User: A tryptophan sits on a strand at this site on Chloroherpeton thalassium phosphoribosyl-AMP cyclohydrolase, among charged and hydrophobic neighbours. What suits an antibody Fv there?

Target: MKESEGIDVKLMDIVRFDKNGLIPAITQDYETGKVLMLAYMNKESLEVTLKERKACYWSRSRQELWLKGATSGNFQEVMQISIDCDADAILLKVKQKGGACHVGYYSCFYRQVENDNSSLSICDKLVFDAEEVYGKSNKK

Starting Fv: VH: QVQLVQSGAEVKKPGSSVKVSCKASGGTFTVYLYHWVRQAPGQGLEWIGRINASSGIANYNQKFKGRATITADKSTSTAYMELSSLRSEDTAVYYCARLDLFLGGALAYWGQGTLVTVSS VL: QIQLTQSPSSLSASVGDRVTITCSASSSSEYFYWYQQKPGKAPKAWIYYISNLVSGVPSRFSGSGSGTDYTLTISSLQPEDFATYYCQQRIGTLSTFGGGTKVEIK

This is the structural model for those sequences.
Amino acid sequence: MKESEGIDVKLMDIVRFDKNGLIPAITQDYETGKVLMLAYMNKESLEVTLKERKACYWSRSRQELWLKGATSGNFQEVMQISIDCDADAILLKVKQKGGACHVGYYSCFYRQVENDNSSLSICDKLVFDAEEVYGKSNKK
Amino acid sequence: QVQLVQSGAEVKKPGSSVKVSCKASGGTFTVYLYHWVRQAPGQGLEWIGRINASSGIANYNQKFKGRATITADKSTSTAYMELSSLRSEDTAVYYCARLDLFLGGALAYWGQGTLVTVSS
Amino acid sequence: QIQLTQSPSSLSASVGDRVTITCSASSSSEYFYWYQQKPGKAPKAWIYYISNLVSGVPSRFSGSGSGTDYTLTISSLQPEDFATYYCQQRIGTLSTFGGGTKVEIK
């Protein structure tokens, strides 16, 4: 068991799902550290994520598992999983191709609050060239 | 690999109920949603509803609310659809179907169908 | 509330013809599918997420559309393509099928 240098834990036994059976998951770019999205997982989506090493979320609006990238082939490959101090949130560090956001941005956090709450602006610096990366995926 | 095996054909009287079973194999039962779809003779496909096998929460086509009850039994890996207050227009083949996560939730696996005939 | 109008309800075509089937939805969706069904058989998933072919589906099939209007096209009809085709839309937890299009040989 201890032939590896790691800790042998069963993640499913330590995470704290909320009263609705959900745990928030923050997804971050493994190489750049950029926060890509916030979504939710349940027990089943976490089990799929661990088995496939591809991020699978729970869609609250559809009430179903959501395997990110299943439509385009551009999955979020899970490189590292962390939990917060209370074990009630998950951090996924992923290698992502394409965008996290269905609108075509690399991150779902593509809108910035300008000055003291006066406006929102779209920042192109938060989105790489959508035509080069998303143009083909968006047409699929 | 993945199989959905349904209960056999049924003949029912108007006003009665029918409960069709769908036993799933070839995957972890609680990971998937199970859908019920019917097809009257010579007609198209009609979505009845679906169930989350883990939570037991079902969602229904409004047309069937109040008459259809979809349930799941985790211990036997079996989904059920019960339709009450049967009418002659409920005569149809009833299918269960399971999604495929890698096909964006498309209904990739179908049972063989169960013919329910409602006649006096 | 979900309405999915598929047309035509049937069509006759010759081998080699280009065939087009349309679905119009009352509300837009991100998830849109096509199914093929042959007589006496359960439906088969054919196209998922508007335009992605299920493995084994011939490249003469294509899907397109956005918003409320979706199209399945067979570029050169073959004898094995004679079947009924159904569209399916999902919105939230709800789903609906189109009425079907029966493709018959002329």

Reply: Comparing mutations gives clues, though every structure and outcome here is computed, not measured. H: and L: mark the binder's heavy and light chains, each numbered sequentially; unprefixed residues are the target's. Each design is built on and compared with the best so far, the parent sequence.

User: What do L:R90E and L:G92E do in CDR-L3?

Reply: The starting Fv has no reliable pose, so the original contacts are unknown. The pair ranks worse. It also lacks a reliable pose, so contacts cannot explain why.

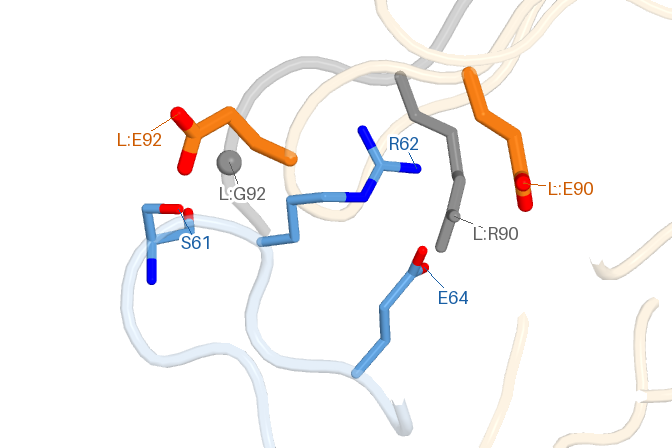
L:R90E and L:G92E near Ser61, Arg62 and Glu64, with old side chains gray, new ones orange and target residues blue. Each close-up shows one of several predicted models, with close polar atoms joined by dashes; some don't hold up in repeat predictions, and the text doesn't count them.

User: And H:V31T with L:E30K?

Reply: The old contacts of these CDR-H1 and CDR-L1 residues are likewise unknown. This design outperforms the start in silico and becomes the parent sequence. H:Thr31 grazes Glu44, Val48 and Leu65, while L:Lys30 rests against Tyr134. Either or both could help settle the pose.

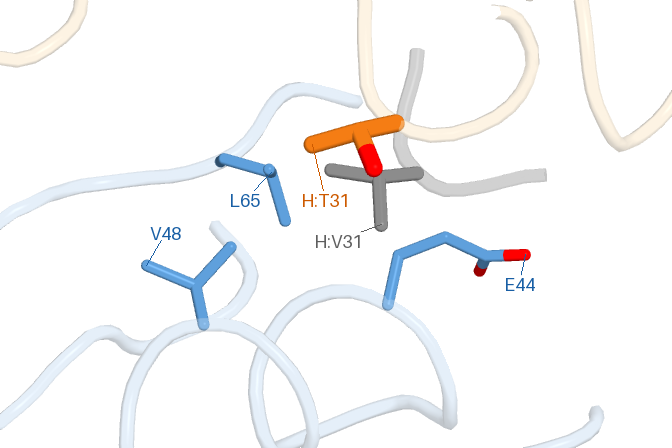
H:V31T near Glu44, Val48 and Leu65.

User: How about H:G104M and L:G92Y?

Reply: H:Gly104 in CDR-H3 brushes Ala70, and L:Gly92 brushes Ser61 and Arg62. The predicted loss is large, and the pose becomes uncertain. At least one position may lack room for a bulky side chain.

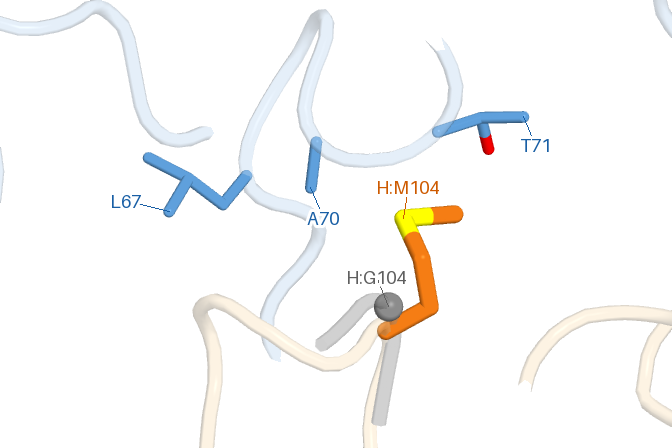
H:G104M near Leu67, Ala70 and Thr71.

User: What does H:T31V do alone?

Reply: H:Thr31 has only light contact with Glu44, Val48 and Leu65. Valine ranks far worse, with no dependable pose. The two are similar in size, so threonine's hydroxyl probably matters, although no specific hydrogen bond accounts for it.

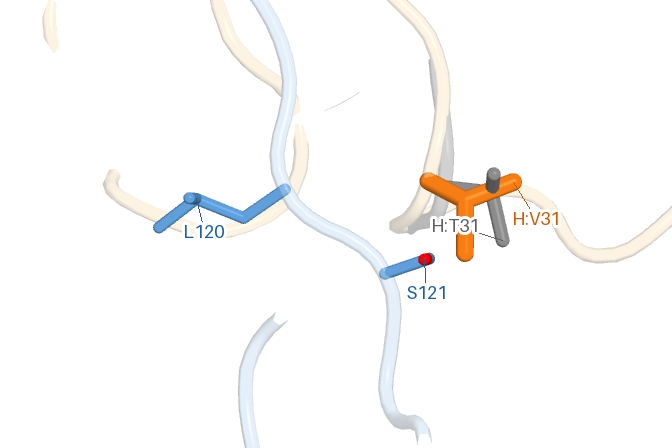
H:T31V with Leu120 and Ser121, the old binder overlaid on the new pose.

User: And H:F102N with L:K30E?

Reply: H:Phe102 in CDR-H3 nestles against Glu52, Lys54, Leu67 and Phe75, and L:Lys30 against Tyr134. The design underperforms heavily in silico and cannot be placed reliably. Removing the ring from a partly hydrophobic patch is a plausible cause, but so is the charge reversal.

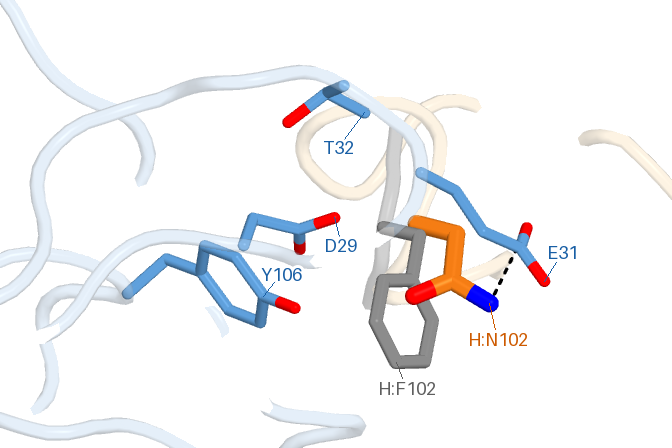
H:F102N with Asp29, Glu31, Thr32 and Tyr106, the old binder overlaid on the new pose.

User: What about H:T31H?

Reply: Again threonine skims Glu44, Val48 and Leu65. Histidine brings a large predicted loss and an unresolved pose. Taken with valine, this suggests the position needs something both small and polar.

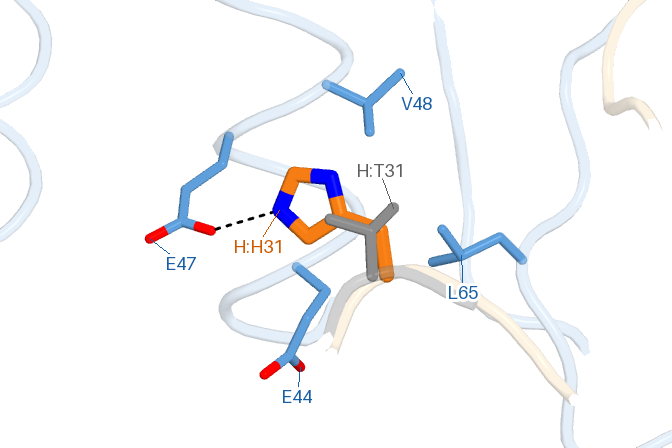
H:T31H near Glu44, Glu47, Val48 and Leu65.

User: How does H:R50W fare in CDR-H2?

Reply: H:Arg50 hydrogen-bonds to the backbone of Arg62 and Gln63 and forms a salt bridge with Glu64. Tryptophan ranks far worse. No clear pose remains, perhaps because its broad, rigid ring fits poorly against this polar stretch.

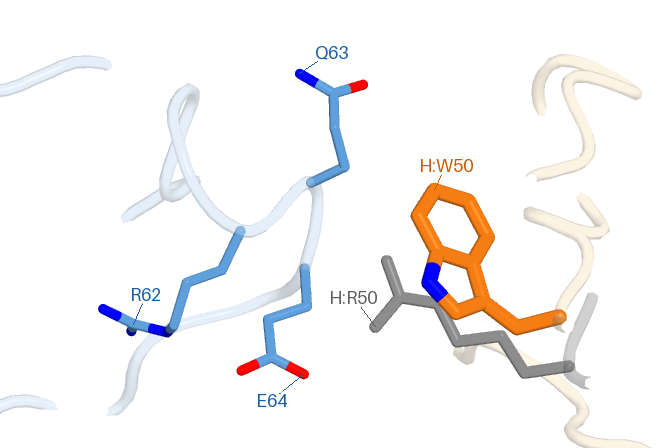
H:R50W near Arg62, Gln63 and Glu64.

User: And H:N52W plus H:F102L?

Reply: H:Asn52 in CDR-H2 just reaches the site's tryptophan, Trp58, while H:Phe102 covers the patch around Leu67 and Phe75. The result is a large predicted loss, without a trustworthy pose. Crowding near Trp58 or leucine's smaller surface could be responsible.

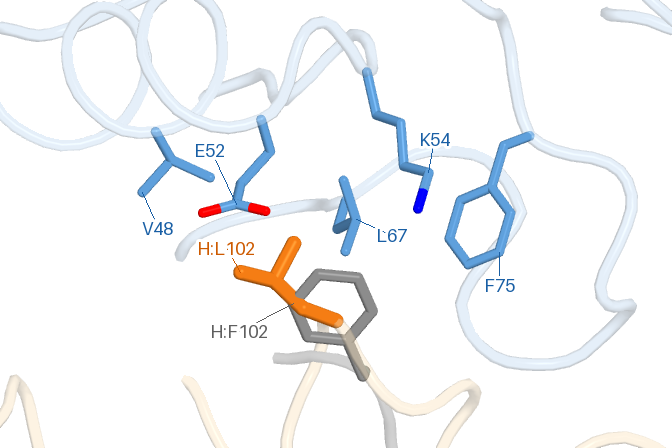
H:F102L near Val48, Glu52, Lys54, Leu67 and Phe75.

User: What about H:T30L with H:T31V?

Reply: Both threonines graze Glu44, and H:Thr31 also Val48 and Leu65. The pair ranks far worse and leaves the pose in doubt. H:T31V does that alone, so little can be inferred about leucine.

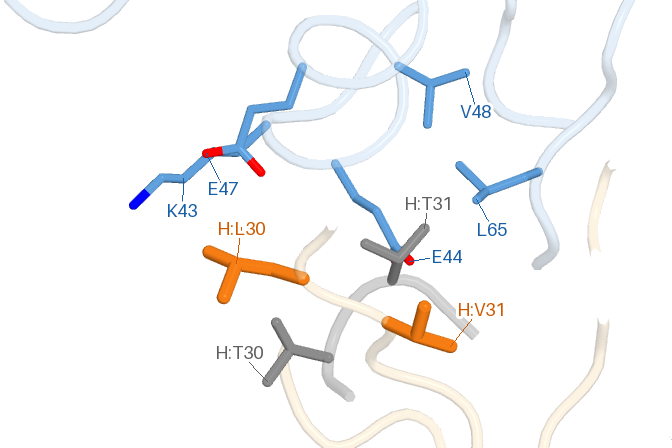
H:T30L and H:T31V near Glu44, Val48 and Leu65.

User: What does L:Y49L do in CDR-L2?

Reply: L:Tyr49 lies against the helical Ala70 and Thr71. Leucine underperforms in silico. It keeps both contacts, and L:Ser28 and L:Lys30 add hydrogen bonds to Ser137 and Asn138, so the contacts leave the loss unexplained.

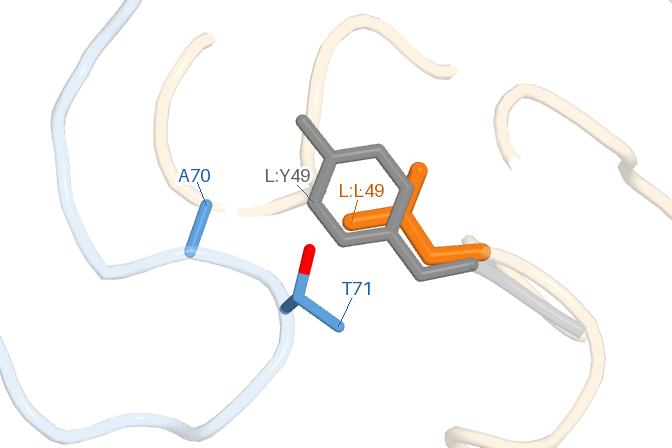
L:Y49L near Ala70 and Thr71.

User: And H:L33N in CDR-H1?

Reply: H:Leu33 presses against Glu64. Asparagine gives a slight predicted gain and is carried forward. It hydrogen-bonds to the Gln63 backbone, and H:Asn52 settles onto Trp58, though L:Asn52 loses its bond to the Thr71 backbone. An amide probably suits this polar strand better than a hydrocarbon.

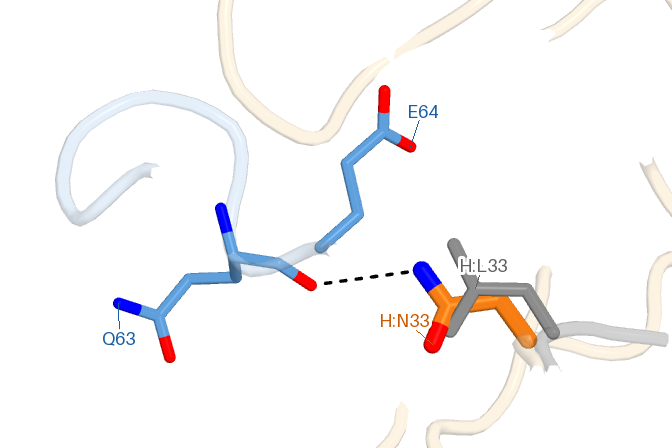
H:L33N near Gln63 and Glu64.

User: How about H:G105N with L:Y31R?

Reply: H:Gly105 in CDR-H3 has no consistent contact; L:Tyr31 in CDR-L1 touches and hydrogen-bonds to Arg62. This design ranks far better and becomes the parent sequence. H:Asn105 hydrogen-bonds to Glu64 and the Leu65 backbone. L:Arg31 forms a salt bridge with Glu64 while lying against the like-charged Arg62, and L:Arg90 gives up both its own Glu64 bridge and its proximity to Arg62. A richer polar network around Glu64 likely helps, but neither mutation can be credited alone.

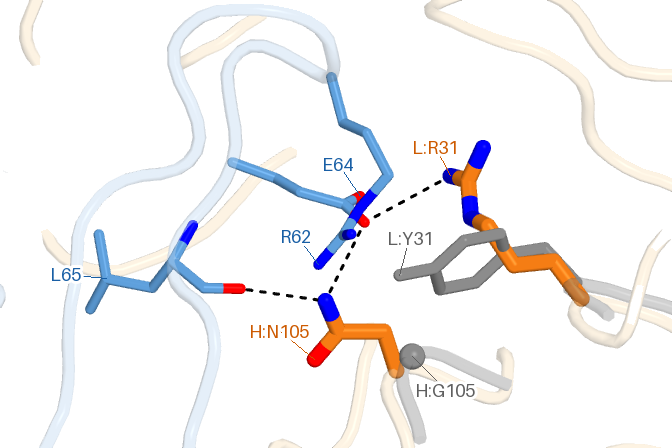
L:Y31R and H:G105N near Arg62, Glu64 and Leu65.

User: And H:N52V with H:L107I?

Reply: H:Asn52 leans on Trp58, whereas H:Leu107 in CDR-H3 makes no lasting contact. There is a predicted loss. Valine meets Gln63 instead, and isoleucine stays unengaged. The bridge from H:Arg50 to Glu64 disappears, as do the Glu44 contacts of H:Thr30 and H:Ser54, suggesting a shifted heavy chain.

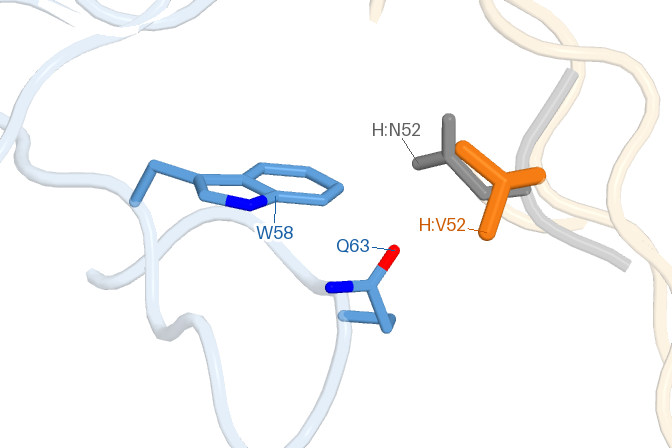
H:N52V near Trp58 and Gln63.

User: What about H:R50Q and H:S54K?

Reply: H:Arg50 engages Arg62, Gln63 and Glu64, and H:Ser54, also in CDR-H2, hydrogen-bonds to Glu44. The ranking is about level, so the parent sequence stays. Glutamine only brushes Arg62, but lysine forms a salt bridge with Glu44, and H:Asn33 and H:Asn105 close against Glu64. Gains and losses may cancel.

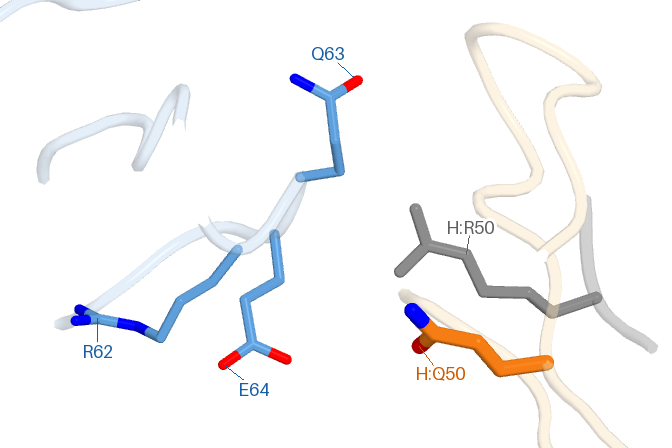
H:R50Q near Arg62, Gln63 and Glu64.

User: And L:R31W with L:N52H?

Reply: L:Arg31 pairs with Glu64 beside Arg62, and L:Asn52 in CDR-L2 grazes Thr71. The design underperforms in silico. Tryptophan lies against Arg62, and histidine hydrogen-bonds to the Thr71 backbone. That may not offset losing the salt bridge and heavy-chain packing against Glu44 and Trp58.

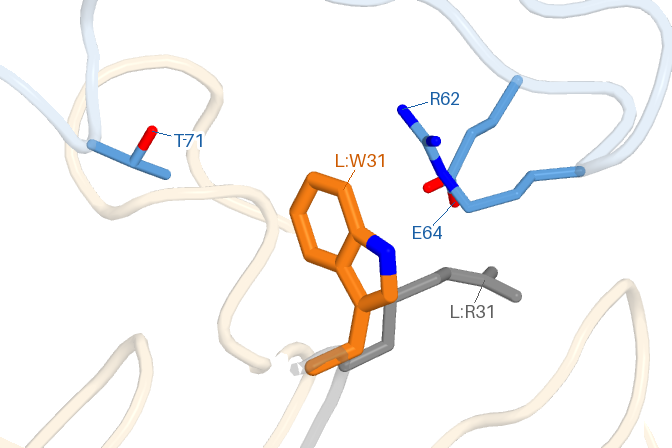
L:R31W near Arg62, Glu64 and Thr71.

User: How do H:N33T and L:R31Y fare?

Reply: H:Asn33 bonds to the Gln63 backbone, and L:Arg31 bridges to Glu64. The pair ranks worse. Threonine only skims Gln63 and Glu64, while tyrosine hydrogen-bonds to Arg62. Both original interactions vanish, and either could matter.

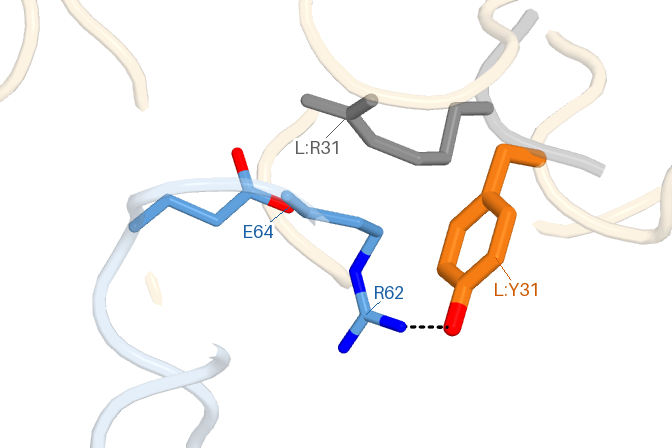
L:R31Y near Arg62 and Glu64.

User: What does L:Y49N do?

Reply: L:Tyr49 now rests on Thr71. Asparagine ranks about the same and is not kept. It touches and hydrogen-bonds to Thr71, possibly compensating for the missing ring in a way leucine cannot, though their parent sequences differ.

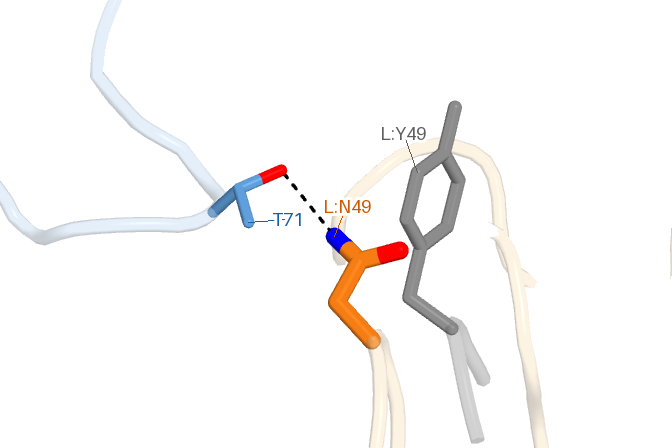
L:Y49N near Thr71.

User: And H:R50N?

Reply: H:Arg50 holds the backbone of Arg62 and Gln63 and pairs with Glu64. Asparagine slightly outperforms it in silico and is kept. It makes no stable target contact, but H:Asn33 and H:Asn105 now press against Glu64, and L:Arg90 regains its salt bridge there. A shorter side chain may make room for these partners.

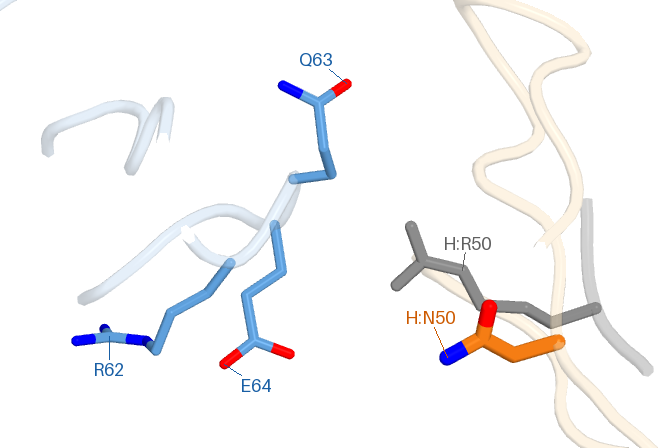
H:R50N near Arg62, Gln63 and Glu64.

User: Which design ranks best overall?

Reply: That one, carrying H:V31T, H:L33N, H:R50N, H:G105N, L:E30K and L:Y31R. It ranks far better than the start, with a confidently predicted interface.

Its sequence: VH: QVQLVQSGAEVKKPGSSVKVSCKASGGTFTTYNYHWVRQAPGQGLEWIGNINASSGIANYNQKFKGRATITADKSTSTAYMELSSLRSEDTAVYYCARLDLFLGNALAYWGQGTLVTVSS VL: QIQLTQSPSSLSASVGDRVTITCSASSSSKRFYWYQQKPGKAPKAWIYYISNLVSGVPSRFSGSGSGTDYTLTISSLQPEDFATYYCQQRIGTLSTFGGGTKVEIK

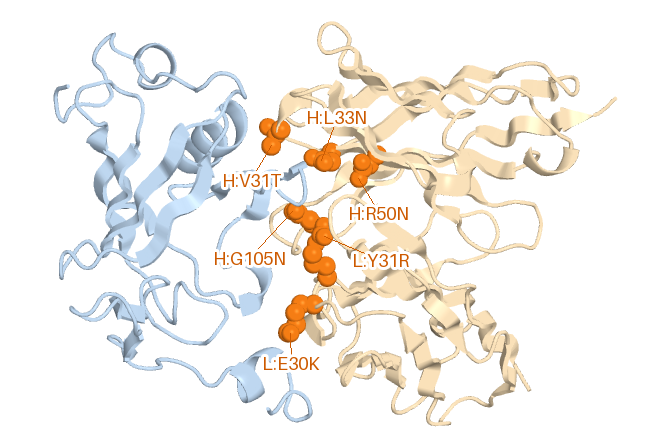
The whole complex, with the target pale blue, the binder pale orange and side chains that differ from the start as orange spheres.

User: What does this target want from a binder?

Reply: The predictions favor polar partners around Glu64: positive charges at L:Arg31 and L:Arg90, and amides at H:Asn33 and H:Asn105 that also bond to the neighbouring backbone. They favor hydrophobic cover alongside, with H:Leu101 on Val48, Leu65 and Leu67, and the aromatic H:Phe102 on Leu67 and Phe75.

Small polar residues suit the rest of the heavy-chain surface: H:Thr31 especially, H:Thr30 and H:Ser54 at Glu44, and H:Asn52 at Trp58. L:Lys30 lays its long side chain on Tyr134, and Thr71 accepts L:Tyr49 or an asparagine.

The predictions disfavor valine or histidine for H:Thr31, tryptophan for H:Asn50 and leucine for L:Tyr49. From paired mutations only, they also caution against enlarging H:Gly104 and L:Gly92, or replacing H:Phe102, H:Asn52 or L:Arg31.